# Fitting a nanobody to a methyltransferase-like protein

How can one binder suit a surface that is both oily and charged? This site on a methylated-DNA-protein-cysteine methyltransferase-like protein from Bacteroidota mixes leucines and valines with acidic and polar residues, across both helices and loops. Covering nonpolar groups is generally favorable, whereas polar groups that lose their water need new partners.

The target's sequence is: MKNAKKAAPHGAAAPGRRSASAPKERLIAVKPSGQKDESLSGLIHDLVRQIPPGRVTSYGAIAAVLSLPNPRMVGRAMRTAGKDVPAQRVVNSAGRLTGEHTQPRKLLLEKEGVTVKGDKVVNFKVVFWDPCKEL

The starting nanobody (VHH) is: QVQLQESGGGLVQAGGSLRLSCAASGSFRSLVRVGWYRQAPGKQRELVAHSFIDAENIYADSVKGRFTISRDNAKNTVYLQMNSLKPEDTAVYYCNALILLSRPKLRKYWGQGTQVTVSS

Here is the predicted structure of the unmutated complex.
């Protein structure tokens, strides 16, 4: 039985590649015709825009709801977030603001009623927004 | 409004194959993540497979190598090819999707389920 080319998965796949020849039906080598293009970064940003003010989620929780294998893909997407994306609402699994520009993000969270001591969200489990449950 | 409709279930002998389909209808921008779950009598619903637009498909350990999720985005339809079926695969199979209605509105939808029965 040939599901031939199910061969090597490509890990963190980028859009737009891969062959079509036989197998199990080319899951995707090219964008389907007639479908609007959605980039991974754009989808992550859209999800983050839905986090209510006063709540936070984690990179891992976003990855889980999108069935992504690696939360670092979420972190990478957040580096290109525009000003309309409430990046302050995304923290790591310990409730920490990480990376650069943590001080502006802390201030934004405090204006939303989220207490932050140092770089950690206080009462993280209380303010946690789980997209698997909340969407 | 959006609806998911499963089809392709039925009765099949052990070792056989079935292909399930899940058609998404209504007004929306795209199917973002799609998946199949199943629920046997007396058991909790469990993940079978997920597919996301730009990532590897994910499968439950019990179905790896036997089941394949795929999609036809032109038809807004998701498939589950089930090969080498076993009596333990007997369950109601449900389609689930995270759908982008319009930016930035993401919502989850469930289908009504289709019965798969594998006889020994």
């Amino acid at each position: 039985m040939k599901n031939a080319k199910k061969a090597a998965p490509h890990g963190a796949a980028a859009p737009g590649r891969r062959s079509a020849s036989a197998p199990k039906e080319r899951l995707i080598a090219v964008k389907p015709s007639g479908q609007k293009d959605e980039s991974l970064s754009g989808l992550i940003h859209d999800l983050v825009r839905q986090i209510p003010p006063g709540r936070v989620t984690s990179y891992g929780a976003i990855a889980a709801v999108l069935s992504l294998p690696n939360p670092r893909m979420v972190g990478r997407a957040m580096r290109t977030a525009g000003k309309d994306v409430p990046a302050q609402r995304v923290v790591n699994s310990a409730g920490r603001l990480t990376g650069e520009h943590t001080q502006p993000r802390k201030l934004l969270l405090e204006k939303e009623g989220v207490t932050v001591k140092g770089d950690k969200v206080v009462n993280f489990k209380v303010v946690f927004w789980d997209p698997c449950k909340e969407l | 409004q959006v609806q998911l409709q499963e089809s392709g279930g039925g009765l099949v002998q052990a070792g056989g194959s079935l292909r399930l389909s899940c058609a998404a209808s209504g007004s929306f921008r795209s199917l973002v993540r799609v998946g199949w779950y199943r629920q046997a009598p007396g058991k909790q619903r469990e993940l079978v497979a997920h597919s996301f637009i730009d990532a590897e498909n994910i499968y439950a350990d019990s179905v790896k190598g036997r089941f394949t999720i795929s999609r036809d985005n032109a038809k807004n339809t998701v498939y589950l090819q089930m090969n080498s079926l076993k009596p333990e695969d007997t369950a109601v199979y449900y389609c689930n999707a995270l759908i982008l209605l319009s930016r930035p509105k993401l919502r989850k939808y469930w289908g009504q389920g289709t019965q798969v029965t594998v006889s020994s």

Residues are numbered sequentially along each chain, not by an antibody scheme. Every structure and binding effect here is a computed estimate, presumably sensible but never measured. Each trial alters the baseline, meaning the best design so far.

## 1. Phenylalanine in place of Lys108

Lys108, in the binder's CDR3 loop, hydrogen-bonds to the backbone of target Cys132. After a change to phenylalanine, how well does the nanobody bind?

Better than before, the prediction says, and this design becomes the baseline. The ring rests against target Val65 and Leu135. As the binder resettles, its Pro104 gains a backbone hydrogen bond to target Gln50, while some packing on target Ser67 and Asp46 is lost. Covering this nonpolar patch is probably worth more than the lysine's bond.

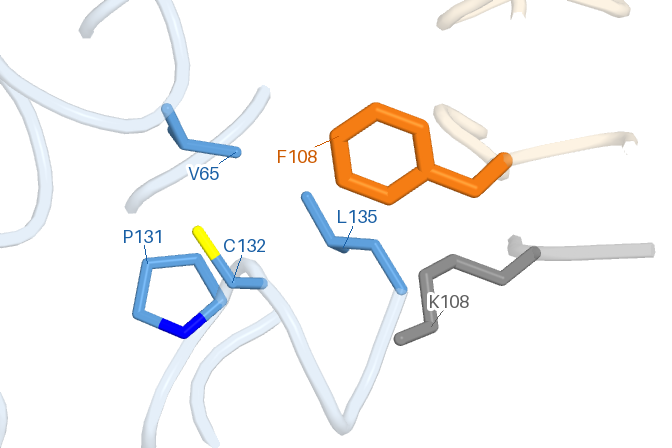
Phenylalanine (orange) in place of Lys108 (gray), with target Val65, Pro131, Cys132 and Leu135 in blue. In every panel, a dashed line is a polar contact in that particular model; some don't hold up in repeat predictions, and the text doesn't count them.

## 2. Tyrosine in place of Asp54

Binder Asp54, in CDR2, has no lasting contact with the target. How would you describe the impact of tyrosine here?

Positive, by prediction, so the replacement is carried forward. In an adjusted pose, Tyr54 lies against target Ser39 and Leu40. The larger side chain seems to reach surface that aspartate leaves unused.

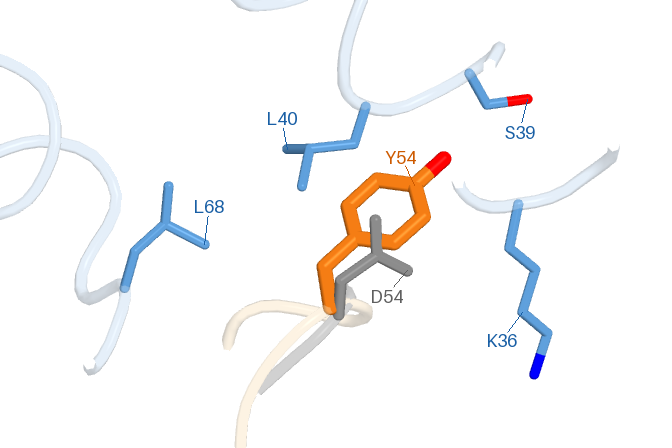
Tyrosine in place of Asp54 near target Lys36, Ser39, Leu40 and Leu68, with the old binder overlaid on the new pose.

## 3. Tyrosine in place of Phe108

Binder Phe108 now touches target Val65, Cys132 and Leu135. Would tyrosine strengthen the grip?

No, the predicted grip is far weaker, and phenylalanine stays. The ring keeps the same partners, but the binder shifts: its Leu98 leaves target Leu135, while its Arg33 and His50 gain contacts with target Ser67. The added hydroxyl may be hard to accommodate in these nonpolar surroundings.

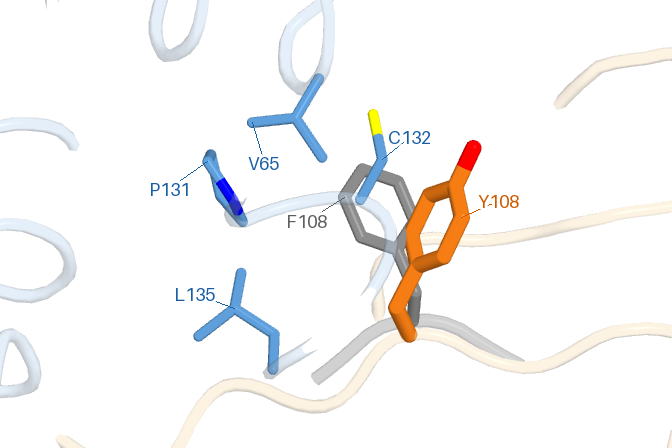
Tyrosine in place of Phe108 beside target Val65, Pro131, Cys132 and Leu135, with the old binder overlaid.

## 4. Valine in place of Pro104

Binder Pro104, in CDR3, only grazes target Asp46 and Gln50. Would valine tighten or loosen the hold?

Loosen it greatly, as modelled, so the baseline stands. Valine does settle against target Asp46 and Arg49 in a shifted pose. It may screen those charges from water while offering them no polar partner.

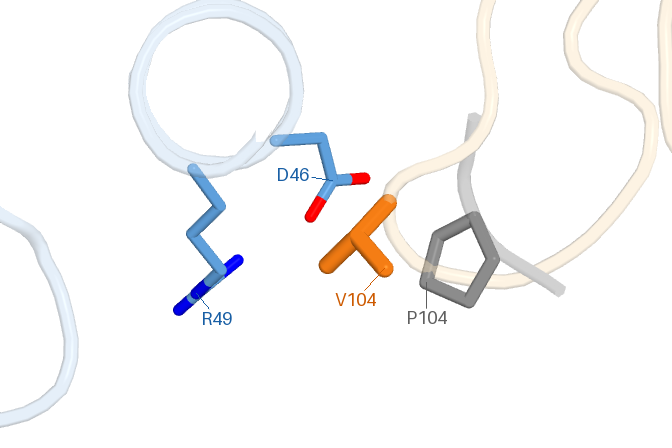
Valine in place of Pro104 near target Asp46 and Arg49, with the old binder overlaid.

## 5. Tyrosine in place of Arg33

Binder Arg33, in CDR1, hydrogen-bonds to the backbone of target Val65 and leans on target Leu66. With tyrosine there, how well does the nanobody bind?

Far less well, the computation suggests, and arginine is retained. Tyr33 finds no stable partner, and binder Leu98 slips off target Leu135. A rigid ring probably cannot reproduce the way arginine's flexible chain reaches the target backbone.

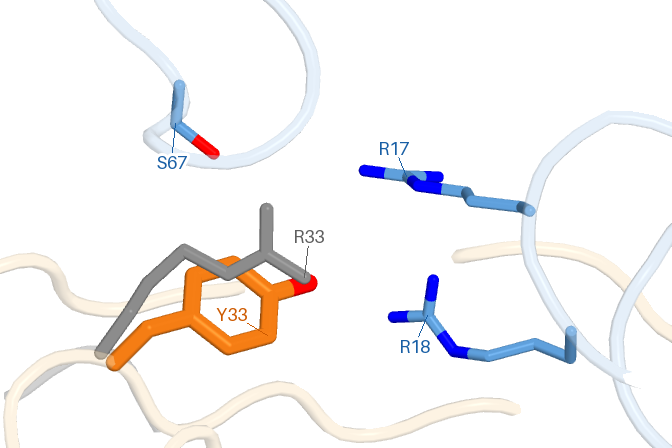
Tyrosine in place of Arg33 with target Arg17, Arg18 and Ser67, the old binder overlaid.

## 6. Tyrosine in place of Leu98

Binder Leu98, in CDR3, sits against target Leu135. What impact would you expect from tyrosine?

A strongly negative one is predicted, so leucine remains. No reliable pose emerges, which leaves no contacts to explain the result. Crowding by the bigger ring is only a guess.

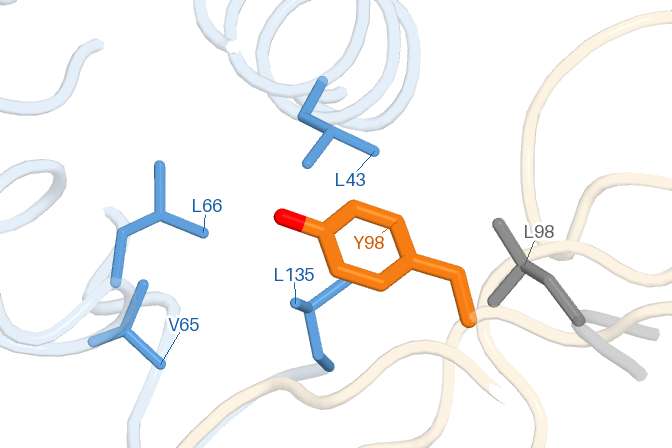
Tyrosine in place of Leu98, with target Leu43, Val65, Leu66 and Leu135.

## 7. Histidine in place of Phe108

The baseline's Phe108 covers target Val65, Cys132 and Leu135. Would histidine strengthen binding?

No, predicted binding falls steeply, and the replacement is dropped. The pose moves, and histidine keeps Cys132 and Leu135 but misses Val65. Lysine, tyrosine and histidine all trail phenylalanine, which suggests that this patch prefers a wholly nonpolar side chain.

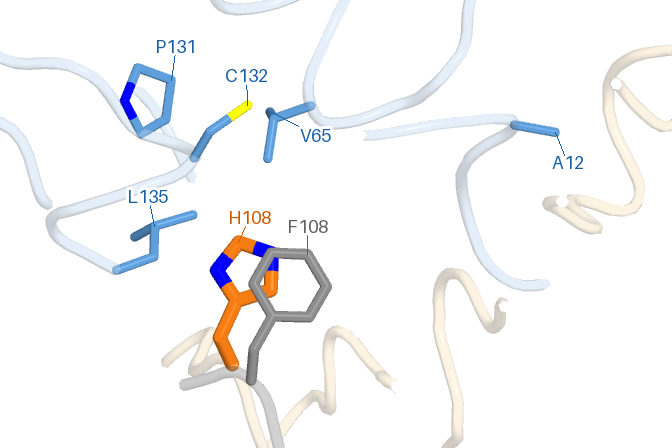
Histidine in place of Phe108, with target Ala12, Val65, Pro131, Cys132 and Leu135.

## 8. Aspartate in place of Leu100

Binder Leu100, in CDR3, just brushes target Asp46. Would aspartate tighten or loosen the grip?

It is predicted to loosen it sharply, leaving the baseline unchanged. Asp100 holds no consistent contact, although binder Arg103 moves against target Asp46. A negative charge may be unwelcome near this acidic surface, and leucine's nonpolar bulk may be missed too.

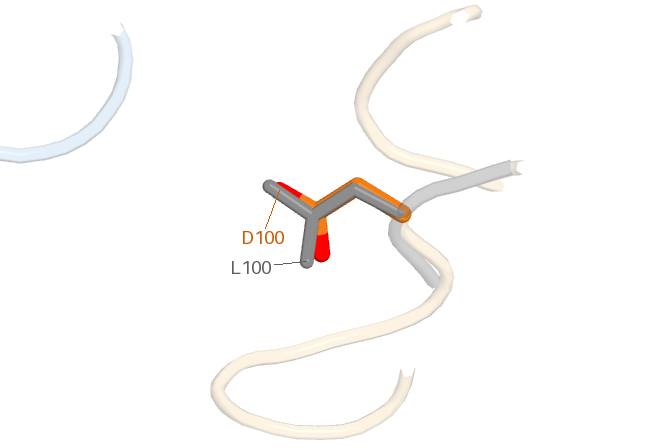
Aspartate in place of Leu100, with the old binder overlaid and no target residue near enough to draw.

## 9. Serine in place of Ile58, glutamine in place of Leu106

Binder Ile58, in CDR2, touches target Ser67. Binder Leu106, in CDR3, lies against target Leu47 and Leu135 and makes a backbone hydrogen bond to target Gln50. After serine goes in at 58 and glutamine at 106, how well does the nanobody bind?

About as well as before, by prediction, and neither is kept. In the shifted pose, Ser58 loses touch with the target. Gln106 preserves the Gln50 bond and exchanges its packing for a hydrogen bond to the backbone of target Leu43. Gains may offset losses, but the two replacements cannot be judged separately.

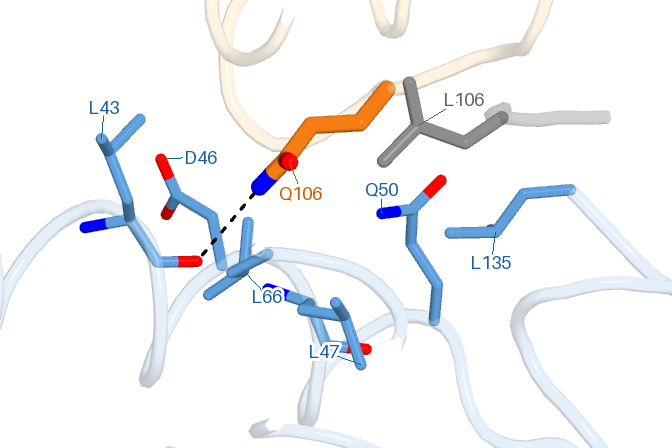
Glutamine in place of Leu106, among target Leu43, Asp46, Leu47, Gln50, Leu66 and Leu135.

## 10. Aspartate in place of Glu56, arginine in place of Pro104

Binder Glu56, in CDR2, has no regular target partner, and binder Pro104 lightly touches target Asp46 and Gln50. How would you describe the joint impact of aspartate at 56 and arginine at 104?

Positive, as computed, and both enter the baseline. The pose adjusts, and Arg104 forms salt bridges with target Glu38 and Asp46, while Asp56 stays unengaged. Charge pairing, which neither proline nor valine can offer, is a plausible explanation, although neither replacement is tested alone.

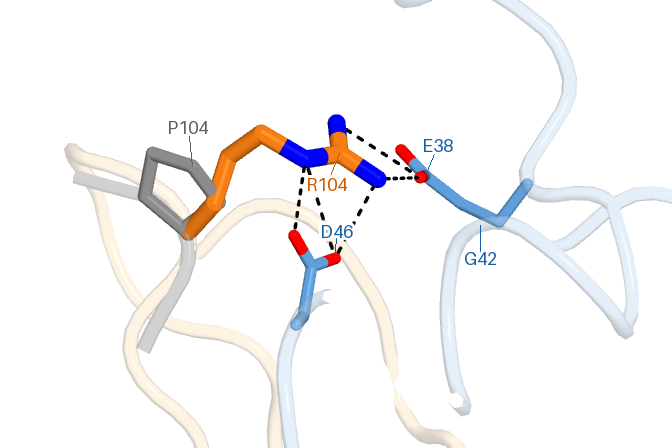
Arginine in place of Pro104 near target Glu38, Gly42 and Asp46, with the old binder overlaid.

## 11. Arginine in place of Leu100

Binder Leu100 now rests on target Glu38. Would arginine here strengthen the grip?

No, the modelled grip weakens greatly, so leucine stays. Arg100 makes a salt bridge with target Asp46, but the interface rearranges. Binder Arg104 loses target Glu38 and, despite pairing with target Asp84, ends up beside the like charge of target Arg49. The two binder arginines may be competing for one acidic patch.

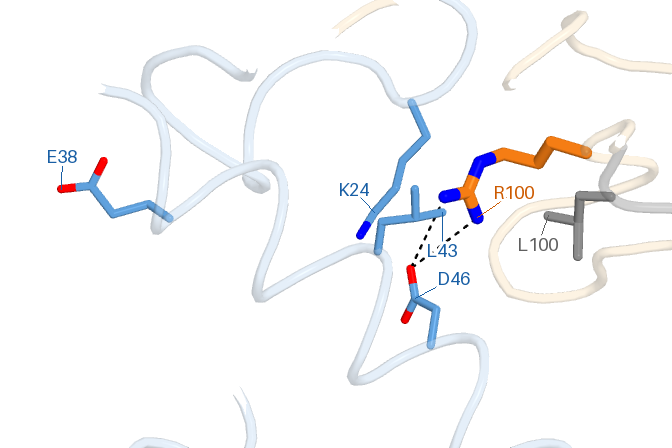
Arginine in place of Leu100, with target Lys24, Glu38, Leu43 and Asp46.

## 12. Phenylalanine in place of His50

Binder His50, in CDR2, hydrogen-bonds to target Ser67. Would phenylalanine tighten or loosen the hold?

Neither, the prediction indicates, and the baseline keeps histidine. Phe50 has no settled contact, and binder Phe52 moves from target Leu40, Leu43 and Leu68 to Ser67. Meanwhile binder Tyr54 gains hydrogen bonds to the backbone of target Ser39 and Leu40, which may compensate.

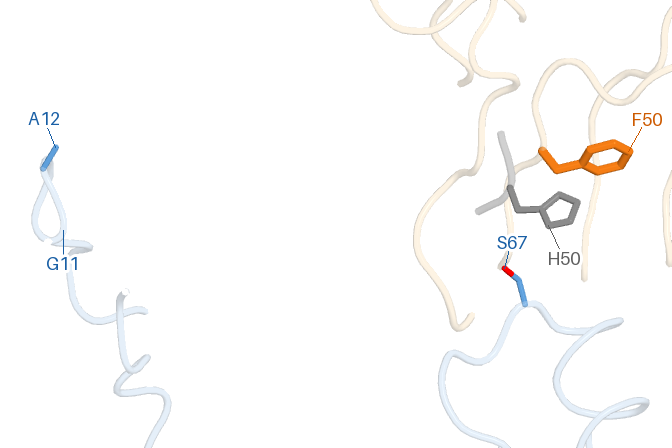
Phenylalanine in place of His50, with target Gly11, Ala12 and Ser67.

## 13. Proline in place of Phe52

Binder Phe52, in CDR2, nestles among target Leu40, Leu43, Leu66 and Leu68. After a change to proline, how well does the nanobody bind?

It is expected to bind about as well, and the baseline stands. Pro52 touches only target Ser67, and binder Leu106 loses target Asp46, but binder Tyr54 shifts onto target Leu43. That nearby ring may take over part of phenylalanine's job.

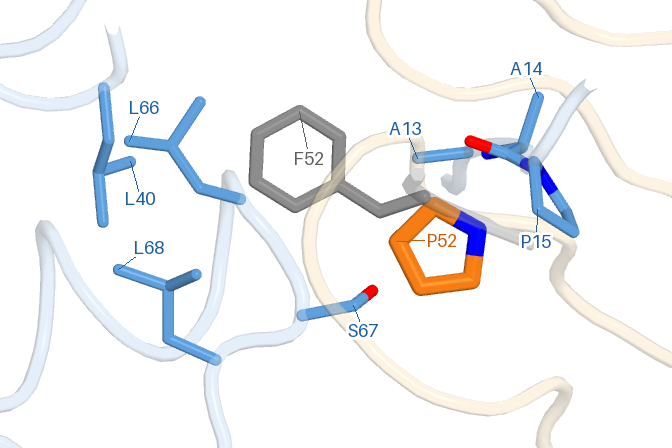
Proline in place of Phe52, with target residues including Leu40, Leu66, Ser67 and Leu68.

## 14. Lysine in place of Leu100

The baseline's Leu100 lies against target Glu38. How would you describe the impact of lysine?

Strongly negative, by prediction, so it is discarded. Lys100 pairs with target Asp46 and hydrogen-bonds to the backbone of target Asp37, whose side chain attracts binder Arg103. Yet in this altered pose, binder Arg104 loses its salt bridges to target Glu38 and Asp46. Charge of either sign seems poorly suited to position 100, and a positive one appears to displace Arg104.

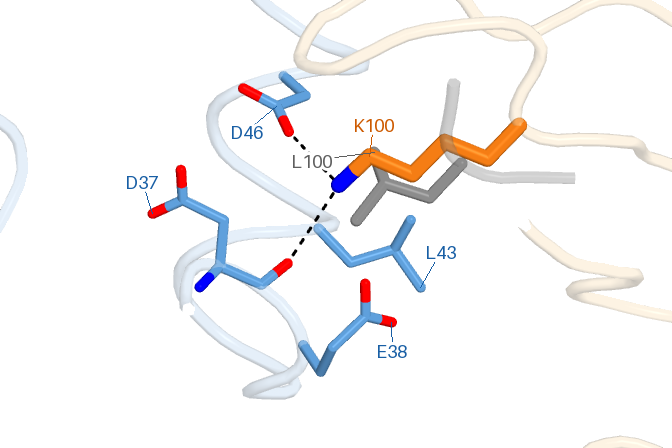
Lysine in place of Leu100, with target Asp37, Glu38, Leu43 and Asp46.

## 15. Glycine in place of Tyr59

Binder Tyr59, in CDR2, makes no sustained contact with the target. Would glycine strengthen the grip?

No, the predicted grip weakens, and tyrosine stays. Gly59 is equally unengaged, and the shifted pose even adds contacts, including a salt bridge from binder Asp56 to target Arg26. The contacts do not explain the loss; perhaps glycine leaves CDR2 less well supported.

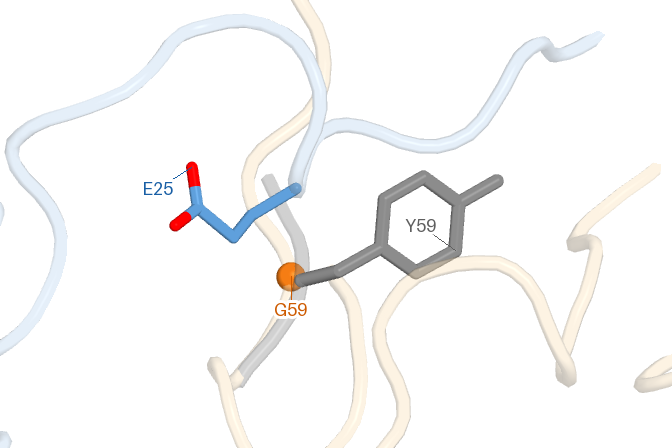
Glycine in place of Tyr59 with target Glu25, the old binder overlaid.

## The resulting design

The best design overall comes from trial 10: QVQLQESGGGLVQAGGSLRLSCAASGSFRSLVRVGWYRQAPGKQRELVAHSFIYADNIYADSVKGRFTISRDNAKNTVYLQMNSLKPEDTAVYYCNALILLSRRKLRFYWGQGTQVTVSS

It carries phenylalanine in place of Lys108, tyrosine in place of Asp54, aspartate in place of Glu56 and arginine in place of Pro104. It is predicted to bind far better than the starting nanobody, and its interface is modelled with confidence.

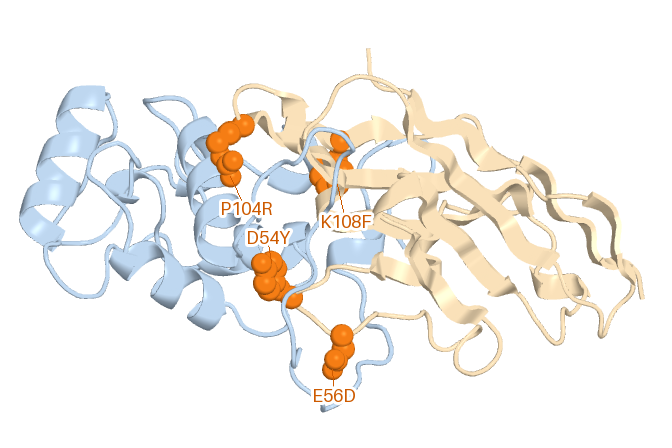
The whole final complex, with the target pale blue, the binder pale orange and the side chains that differ from the start as orange spheres.

## What this target wants from a binder

The predictions favor nonpolar cover for target Val65, Cys132 and Leu135, supplied by phenylalanine at binder position 108 with help from leucine at 98. They also favor tyrosine at 54, against target Ser39 and Leu40, and arginine at 33, reaching the backbone of target Val65.

For target Glu38 and Asp46, the favored arrangement is arginine at binder position 104, seen only together with aspartate at 56, and an uncharged leucine at 100. Binder Arg29 also pairs with Glu38, though no trial tests it. Binder positions 50, 52, 58 and 106 touch the target but tolerate the replacements tried, the last two as a pair.

The predictions argue against more polar rings at 108, tyrosine at 33 or 98, valine at 104, glycine at 59 and either charge at 100. They especially disfavor adding a salt bridge to this acidic patch at the expense of those already there.